# Mutating a minibinder against a DUF2442 protein

The target is a DUF2442 domain-containing protein from Leptolyngbyaceae.

Target sequence: MTLATQIASDIEQGVEPVEARYLPESRELEIRFNTGACYRWPVDSLQMQEKTADGWLDVSAPANEQLTNVRLWPHKEVVEFADIEQCFEVSALMRGQLGSKRWMQKLLS

Starting binder: SPKEILLEALAEAVEEGYTPLQTAQEFAKIFKTDPEFKEPTPEQLKQIREVFAKMRYVFNNVPPKERLKVLKQ

Predicted structure:
């Protein structure tokens, strides 16, 4: 194993989110990584769903007040809007997957 | 164990035909109610990560009809 390979492996193992927050002025979810990089996504583009008696329904992102309580799960792979229990995998967000394939097609139309 | 709890929940979500987003919402309820998930030990964190890796693998690489079978192996 080369020094360059070991350094790359150590970087991959150590890169993780350290903070997630909601930006009410722009209605964005922000995630900051331990490298200092910050990424932002519009919450109105995130697919949010509620379970009903008839199944799962898409719902609009609510007003700012219900979006403020943002947390990273302990393993750092999921971010949650805790007041509304809407959850997103960080890796999916980083790939630009803001919902299902059908949802993404809807956003592009 | 966190692994056993989440794998059981994942299997139930797959059996019900849930998407990854819906599955994560169900996990949120577990994370709220079970104290093992509030401040997990390093070993418990490893178990949680293993389930999420398996979840990503199954949803990304396994056809829906095969998912429950793969999870029970």
């Amino acid at each position: 194993m080369t020094l360059a390979t070991q350094i790359a492996s150590d970087i991959e193992q150590g890169v993780e989110p350290v903070e997630a927050r909601y930006l009410p002025e722009s209605r964005e979810l922000e995630i900051r990584f331990n490298t200092g990089a910050c990424y932002r996504w519009p919450v109105d583009s995130l697919q949010m769903q509620e379970k009903t008696a008839d199944g799962w329904l898409d719902v609009s992102a609510p007003a700012n007040e219900q979006l403020t309580n943002v947390r990273l799960w302990p393993h750092k792979e999921v971010v949650e809007f805790a007041d509304i229990e809407q959850c997103f995998e960080v890796s999916a967000l980083m790939r630009g997957q803001l919902g299902s394939k059908r949802w993404m097609q809807k956003l592009l139309s | 164990s966190p692994k056993e709890i989440l794998l059981e929940a994942l299997a139930e979500a797959v059996e019900e035909g849930y998407t990854p987003l819906q599955t994560a919402q169900e996990f949120a309820k577990i994370f709220k109610t079970d104290p093992e998930f509030k401040e997990p030990t390093p070993e418990q964190l490893k178990q949680i990560r293993e389930v999420f890796a398996k979840m990503r693998y199954v949803f990304n690489n396994v056809p829906p009809k095969e998912r429950l079978k793969v999870l029970k192996q």

All structures here are computer models, and the binding effects are predicted from them rather than measured.

## Step 1: L21F/F27V/I48L

Q: Binder Leu21 touches target Gln47 and Gln49, while binder Phe27 and Ile48 meet target Trp73 and His75, respectively. What does L21F/F27V/I48L do?

A: Computed binding goes down sharply. No reliable binding arrangement emerges, so contacts cannot explain why.

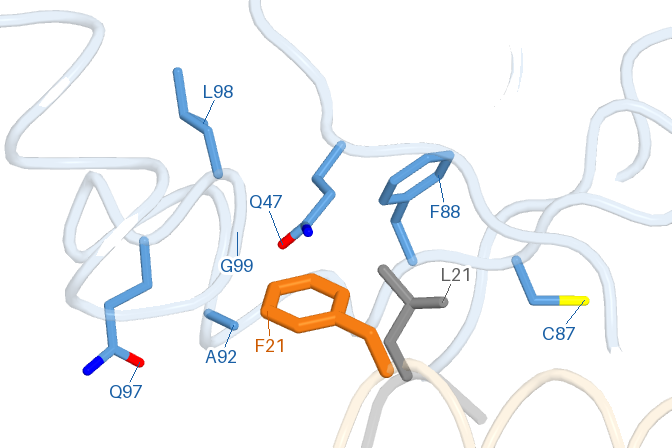
L21F near target Gln47 and Phe88, with the old side chain gray, the new one orange and target residues blue. Throughout, dashed lines are the polar contacts of just the one model drawn; the discussion ignores those that don't recur across predictions.

## Step 2: A28M/I48R/F52L

Q: A28M/I48R/F52L alters binder residues facing target Trp73 (Ala28), His75 (Ile48), and both of those plus Val78 (Phe52). What follows?

A: Predicted affinity falls steeply, and the placement is uncertain. Losing a ring and adding a charge may disrupt packing on this aromatic patch.

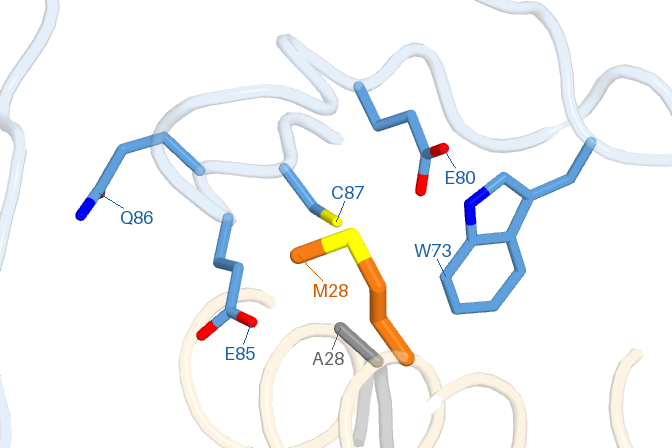
A28M near target Trp73 and Cys87.

## Step 3: L21M/A28L/P40F

Q: Binder Leu21 contacts target Gln47 and Gln49, Ala28 target Trp73, and loop residue Pro40 target Pro74. How does L21M/A28L/P40F fare?

A: The modelled interaction gets much stronger, making this the current lead. Met21 trades target Gln49 for Phe88, Leu28 adds target Glu80 and Cys87, and Phe40 adds target Trp73. Broader nonpolar coverage probably helps, though no mutation is tested alone.

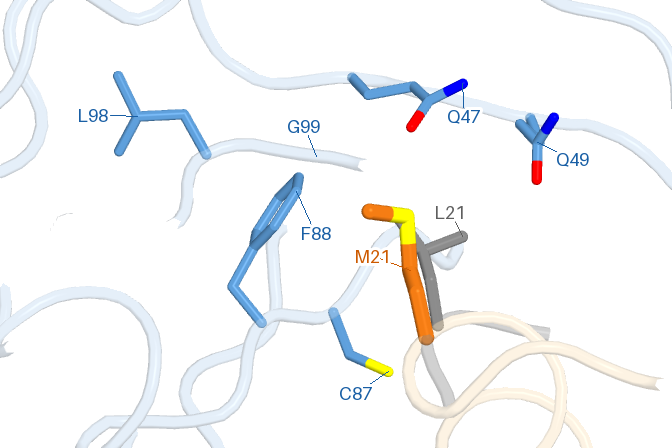
L21M near target Gln47 and Phe88.

## Step 4: F31M/R56Q/N60D

Q: Binder Phe31 rests on target Trp73 and His75, Arg56 pairs with target Glu77, and Asn60 grazes target Arg95. What comes of F31M/R56Q/N60D?

A: Computed binding drops a long way, with no dependable model of the complex. Replacing a positive charge and adding a negative one may suit this acidic region poorly.

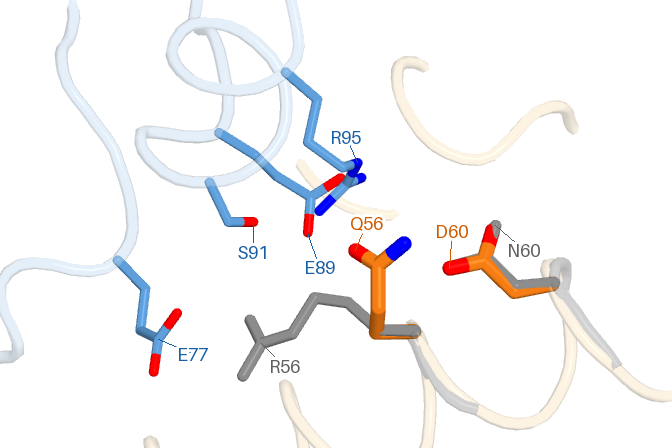
R56Q/N60D overlaid on the earlier pose, near target Glu77 and Arg95.

## Step 5: Q22Y/A24L/F31V

Q: In binder helix 2, Gln22 hydrogen-bonds to target Gln49 and touches Trp56, Ala24 skims target Cys87, and Phe31 meets target Trp73 and His75. What about Q22Y/A24L/F31V?

A: The modelled interaction is far weaker. Its geometry is too uncertain to single out a cause.

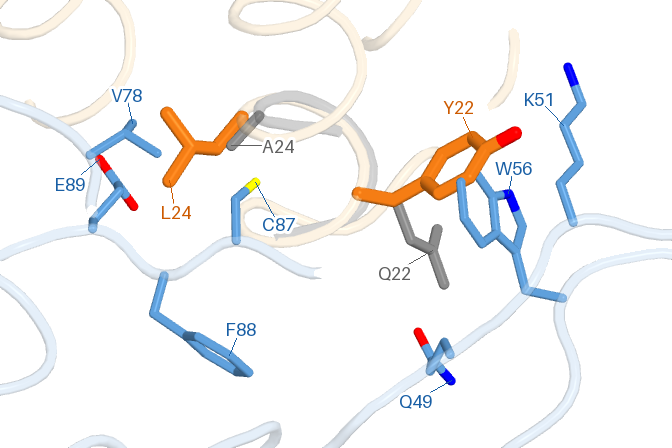
Q22Y/A24L overlaid on the earlier pose, near target Gln49, Trp56 and Cys87.

## Step 6: Y18L/Q25L/L45F

Q: Binder Tyr18 hydrogen-bonds to target Lys51, and Gln25 to target Gln86 and the Gln49 backbone. Binder Leu45 touches target Pro74 and His75. What does Y18L/Q25L/L45F change?

A: Predicted affinity falls greatly. Both leucines touch target Trp56, and Phe45 keeps its neighbors. Leucine's side chain cannot hydrogen-bond, however, which likely contributes.

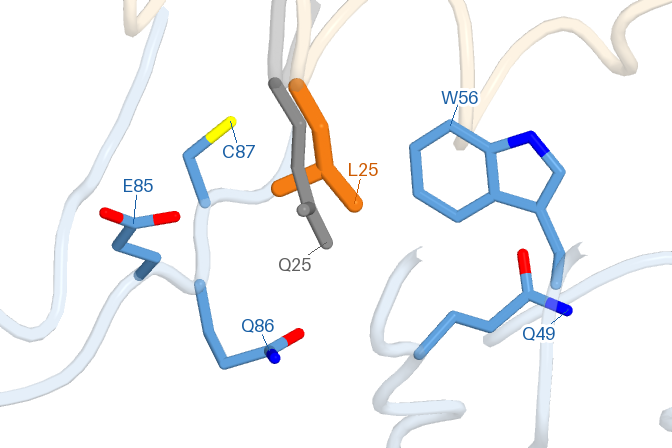
Q25L near target Gln49, Trp56 and Gln86.

## Step 7: L28V/F40I/I48G

Q: Binder Leu28 contacts target Trp73, Glu80 and Cys87, Phe40 target Trp73 and Pro74, and Ile48 target His75. How does L28V/F40I/I48G compare?

A: Computed binding goes far down. Val28 loses target Glu80, Ile40 loses target Trp73, and Gly48 makes no lasting contact. Glycine may also loosen binder helix 3.

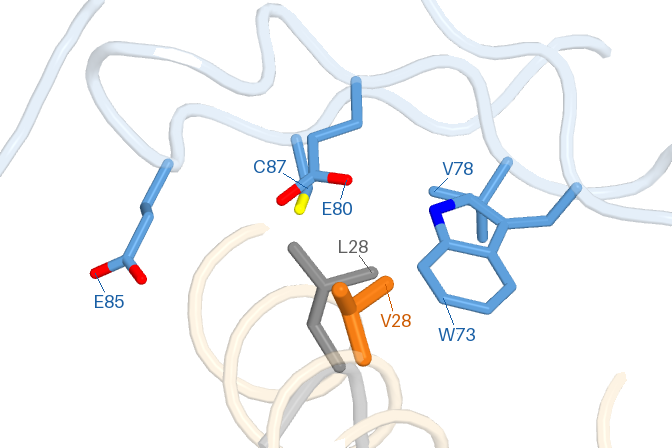
L28V near target Trp73, Glu80 and Cys87.

## Step 8: Y18I/A24F/F31W

Q: Y18I/A24F/F31W replaces binder residues beside target Lys51 and Trp56 (Tyr18), Cys87 (Ala24, only lightly), and Trp73 and His75 (Phe31). What is the effect?

A: The modelled interaction weakens greatly, and the binder's position is unresolved. The missing tyrosine hydroxyl or the bulkier rings could be responsible.

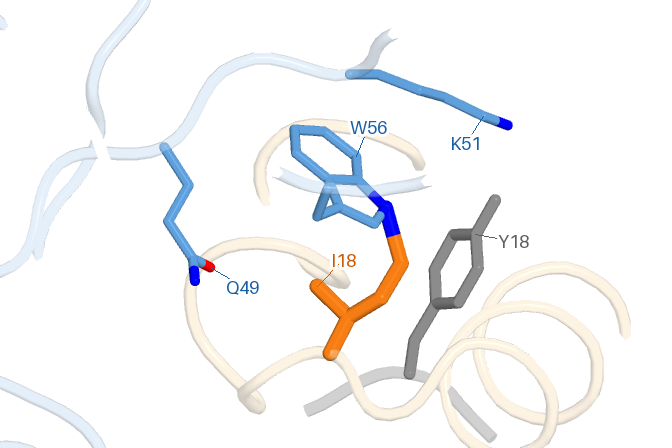
Y18I near target Lys51 and Trp56.

## Step 9: Q22A/K29G/F40V

Q: Binder Gln22 engages target Gln49 and Trp56, Lys29 brushes target Lys51, and Phe40 covers target Trp73 and Pro74. What happens with Q22A/K29G/F40V?

A: Predicted affinity takes a large fall, leaving no trustworthy arrangement. One possible cost is that alanine cannot replace glutamine's hydrogen bond.

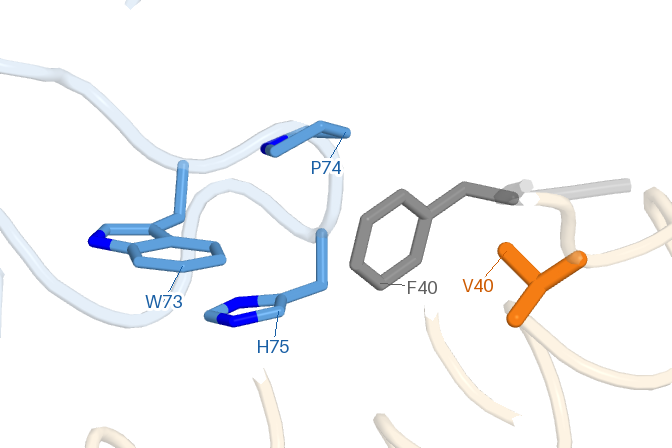
F40V overlaid on the earlier pose, near target Trp73 and Pro74.

## Step 10: L28T/I48E/R56T

Q: Binder Leu28 lies against target Trp73, Glu80 and Cys87, Ile48 against target His75, and Arg56 forms a salt bridge with target Glu77. What does L28T/I48E/R56T bring?

A: Computed binding goes down heavily. Thr28 hydrogen-bonds to target Glu80, but Glu48 and Thr56 have no stable partners. The lost helix 3 contacts plausibly outweigh the new bond.

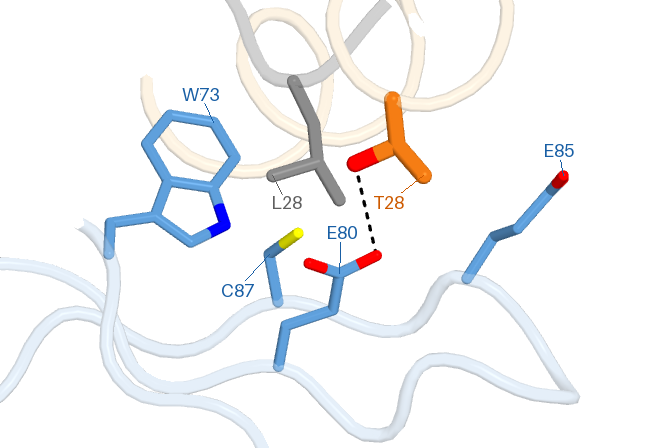
L28T near target Trp73, Glu80 and Glu85.

## Step 11: M21L/Q22L/R49S

Q: Binder Met21 touches target Gln47 and Phe88, Gln22 target Gln49 and Trp56, and Arg49 target Glu77. How does M21L/Q22L/R49S do?

A: The modelled interaction gets much weaker, without a convincing pose. Leucine at 21 allows one in the starting binder, so suspicion leans toward the other mutations.

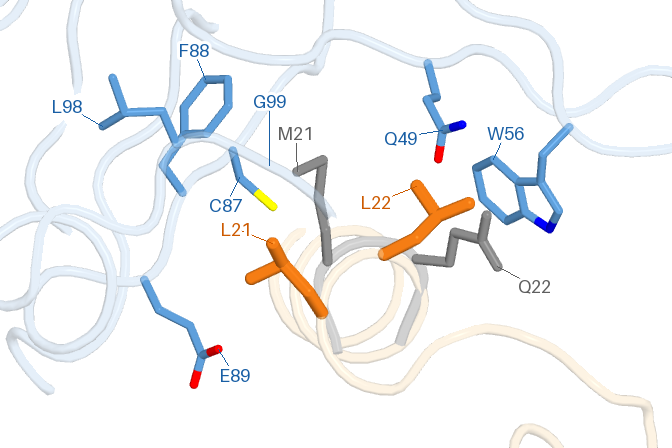
M21L/Q22L overlaid on the earlier pose, near target Gln49, Trp56 and Phe88.

## Step 12: A24L/L28G/F40P

Q: Binder Ala24 hardly reaches target Cys87, Leu28 contacts target Trp73, Glu80 and Cys87, and Phe40 target Trp73 and Pro74. What results from A24L/L28G/F40P?

A: Predicted affinity rises, and this becomes the current lead. Leu24 spans target Cys87, Phe88 and Glu89, Gly28 only grazes target Trp73, and the restored Pro40 keeps target Pro74. Binder Phe27 and Phe52 regain target Trp73, perhaps because room opens around it. A24L also appears in step 5, so its companions evidently matter.

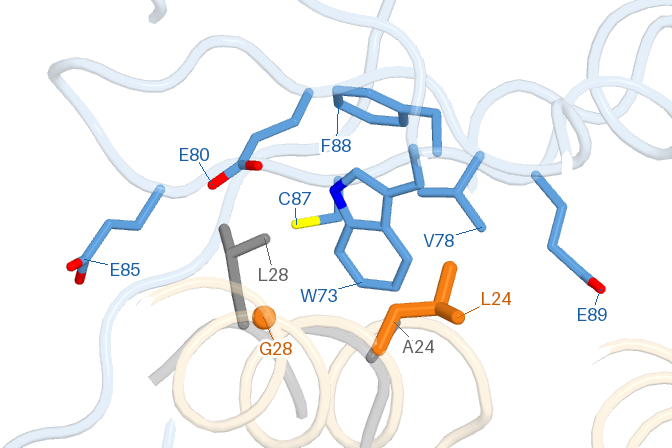
A24L/L28G near target Trp73, Cys87, Phe88 and Glu89.

## Step 13: L24F/F37M/R49M

Q: Binder Leu24 sits on target Cys87, Phe88 and Glu89. Phe37 skims target Pro74, and Arg49 target His75 and Glu77. What does L24F/F37M/R49M do?

A: Computed binding is far lower. Phe24 leaves target Cys87 and Phe88 for Trp73 and Val78, Met49 touches target His75, and Met37 lacks a consistent partner. The new ring may displace binder Phe52, which loses target Val78.

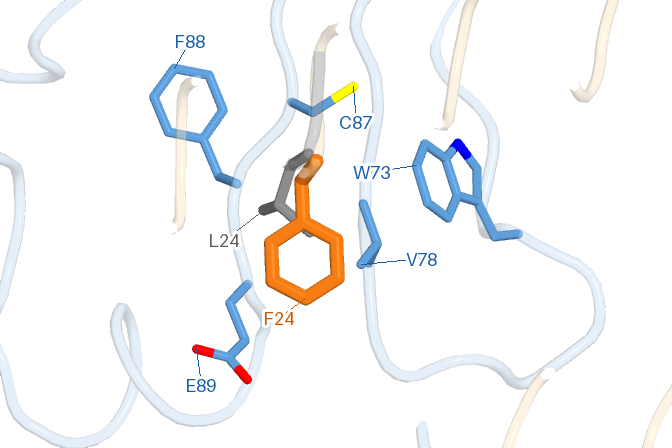
L24F near target Trp73, Val78 and Glu89.

## Step 14: L24Y/K32L/R56Y

Q: Binder Leu24 covers target Cys87 through Glu89. Lys32 forms a salt bridge with target Glu85, and Arg56 with target Glu77 and Glu89. What follows L24Y/K32L/R56Y?

A: Predicted affinity falls sharply. Tyr24 hydrogen-bonds to target Glu89, Leu32 touches target Arg71 and Glu85, and Tyr56 just brushes target Glu89. These contacts apparently cannot compensate for the lost charge pairs.

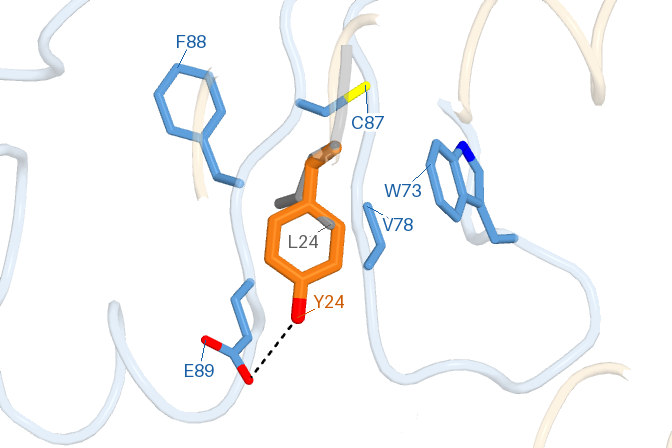
L24Y near target Trp73, Val78 and Glu89.

## Step 15: Q22L/L24N/R49I

Q: Binder Gln22 hydrogen-bonds to target Gln49, Leu24 lines target Cys87 through Glu89, and Arg49 grazes target His75 and Glu77. What about Q22L/L24N/R49I?

A: The modelled interaction becomes far weaker, and no placement is reliable. Helix 2's polar and nonpolar positions may now face the wrong partners.

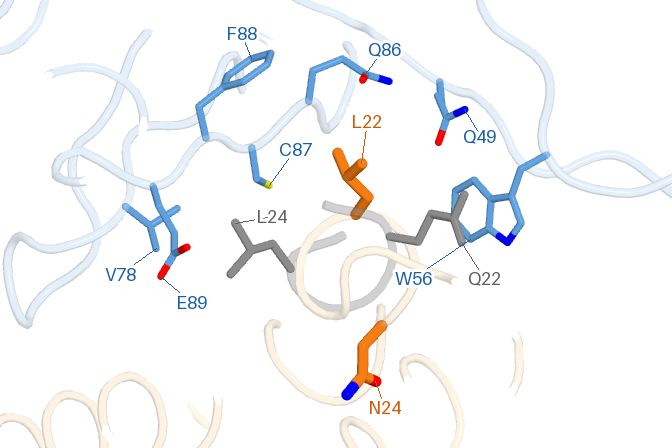
L24N/Q22L overlaid on the earlier pose, near target Gln49, Cys87 and Phe88.

## Step 16: L24F/F31K/M55I

Q: Binder Leu24 meets target Cys87 through Glu89, Phe31 target Trp73 and Pro74, and Met55, marginally, target Glu89. How does L24F/F31K/M55I fare?

A: Computed binding goes down steeply. Phe24 again abandons target Cys87 and Phe88, and Ile55 holds no contact. Lys31 pairs with target Glu80 but loses Pro74, so reduced nonpolar packing is a plausible cause.

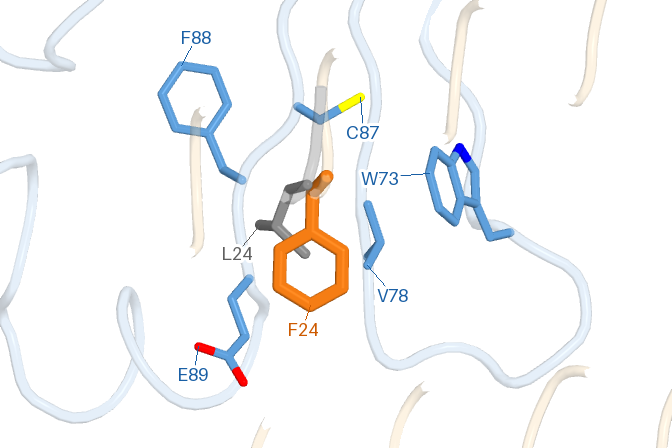
L24F near target Val78 and Glu89.

## Step 17: G28I/R49H/M55Y

Q: Binder Gly28 lightly touches target Trp73, Arg49 target His75 and Glu77, and Met55 target Glu89. What does G28I/R49H/M55Y yield?

A: Predicted affinity falls a long way. Ile28 reaches target Trp73, Glu80, Glu85 and Cys87, His49 meets target His75, and Tyr55 hydrogen-bonds to target Glu89. Yet binder Phe27 loses target Trp73 and Leu24 loses target Phe88, suggesting that added bulk disturbs this lead's fit.

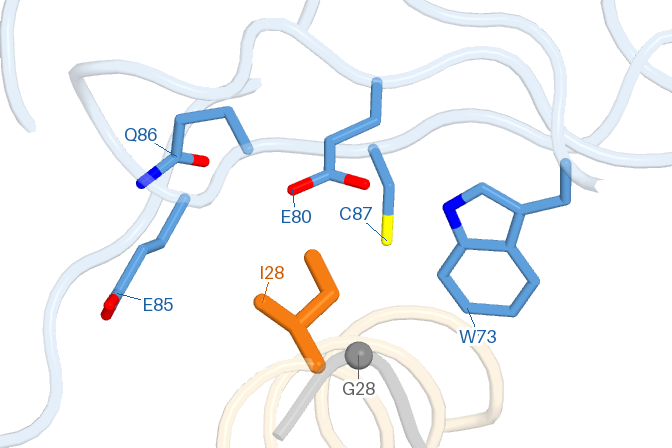
G28I near target Trp73, Glu80 and Cys87.

## Step 18: I48L/A53S/R56F

Q: In binder helix 3, Ile48 touches target His75, Ala53 has no regular partner, and Arg56 pairs with target Glu77 and Glu89. What comes of I48L/A53S/R56F?

A: The modelled interaction gets weaker. Leu48 and Ser53 make no persistent contact, and binder Leu24 slips off target Cys87 through Glu89. Phe56 touches target Glu89 but cannot form salt bridges, a likely cost.

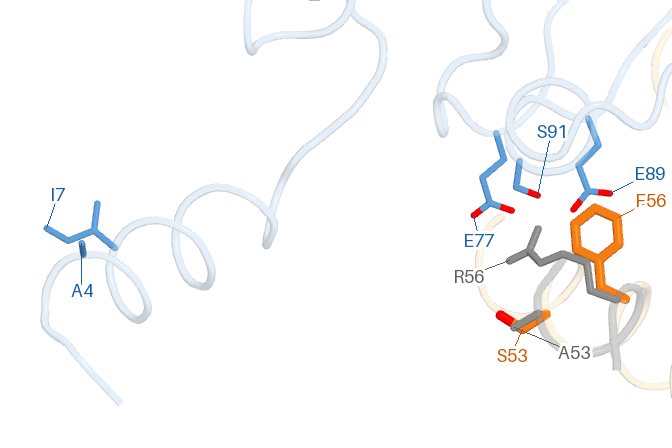
R56F/A53S near target Glu77 and Glu89.

## The final design

The best design comes from step 12. It differs from the start by L21M/A24L/A28G and has much higher predicted affinity, with a confidently modelled interface.

Final binder: SPKEILLEALAEAVEEGYTPMQTLQEFGKIFKTDPEFKEPTPEQLKQIREVFAKMRYVFNNVPPKERLKVLKQ

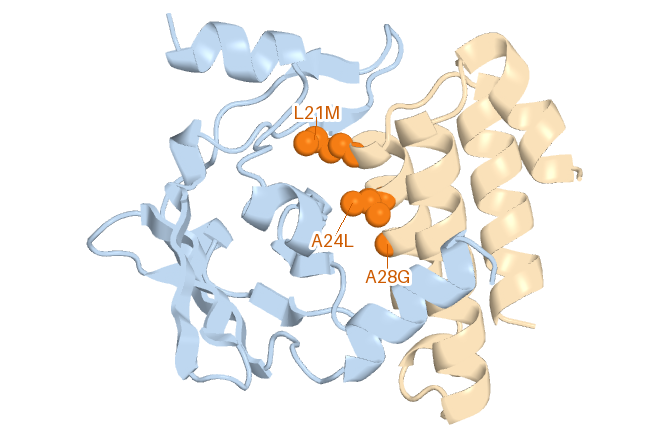
The final complex, with the target pale blue, the binder pale orange and the changed side chains as orange spheres.

## What this target wants

The predictions favor nonpolar coverage of target Trp73, Pro74, His75 and Val78, supplied by binder Phe27, Phe31, Pro40, Leu45, Ile48 and Phe52. They also favor flexible Met21 beside target Gln47, and Leu24 along target Cys87 through Glu89, paired with a small residue at 28.

Around target Gln49, Lys51 and Trp56, the favored binder side chains both pack and hydrogen-bond: Tyr18, Gln22 and Gln25. Positive charges suit the acidic sites, with binder Lys32 facing target Glu85 and Arg56 facing target Glu77 and Glu89.

The predictions argue against removing those polar groups or charges, replacing binder Phe31 or Ile48, and putting an aromatic ring at 24. Because every step combines mutations, each preference remains an inference.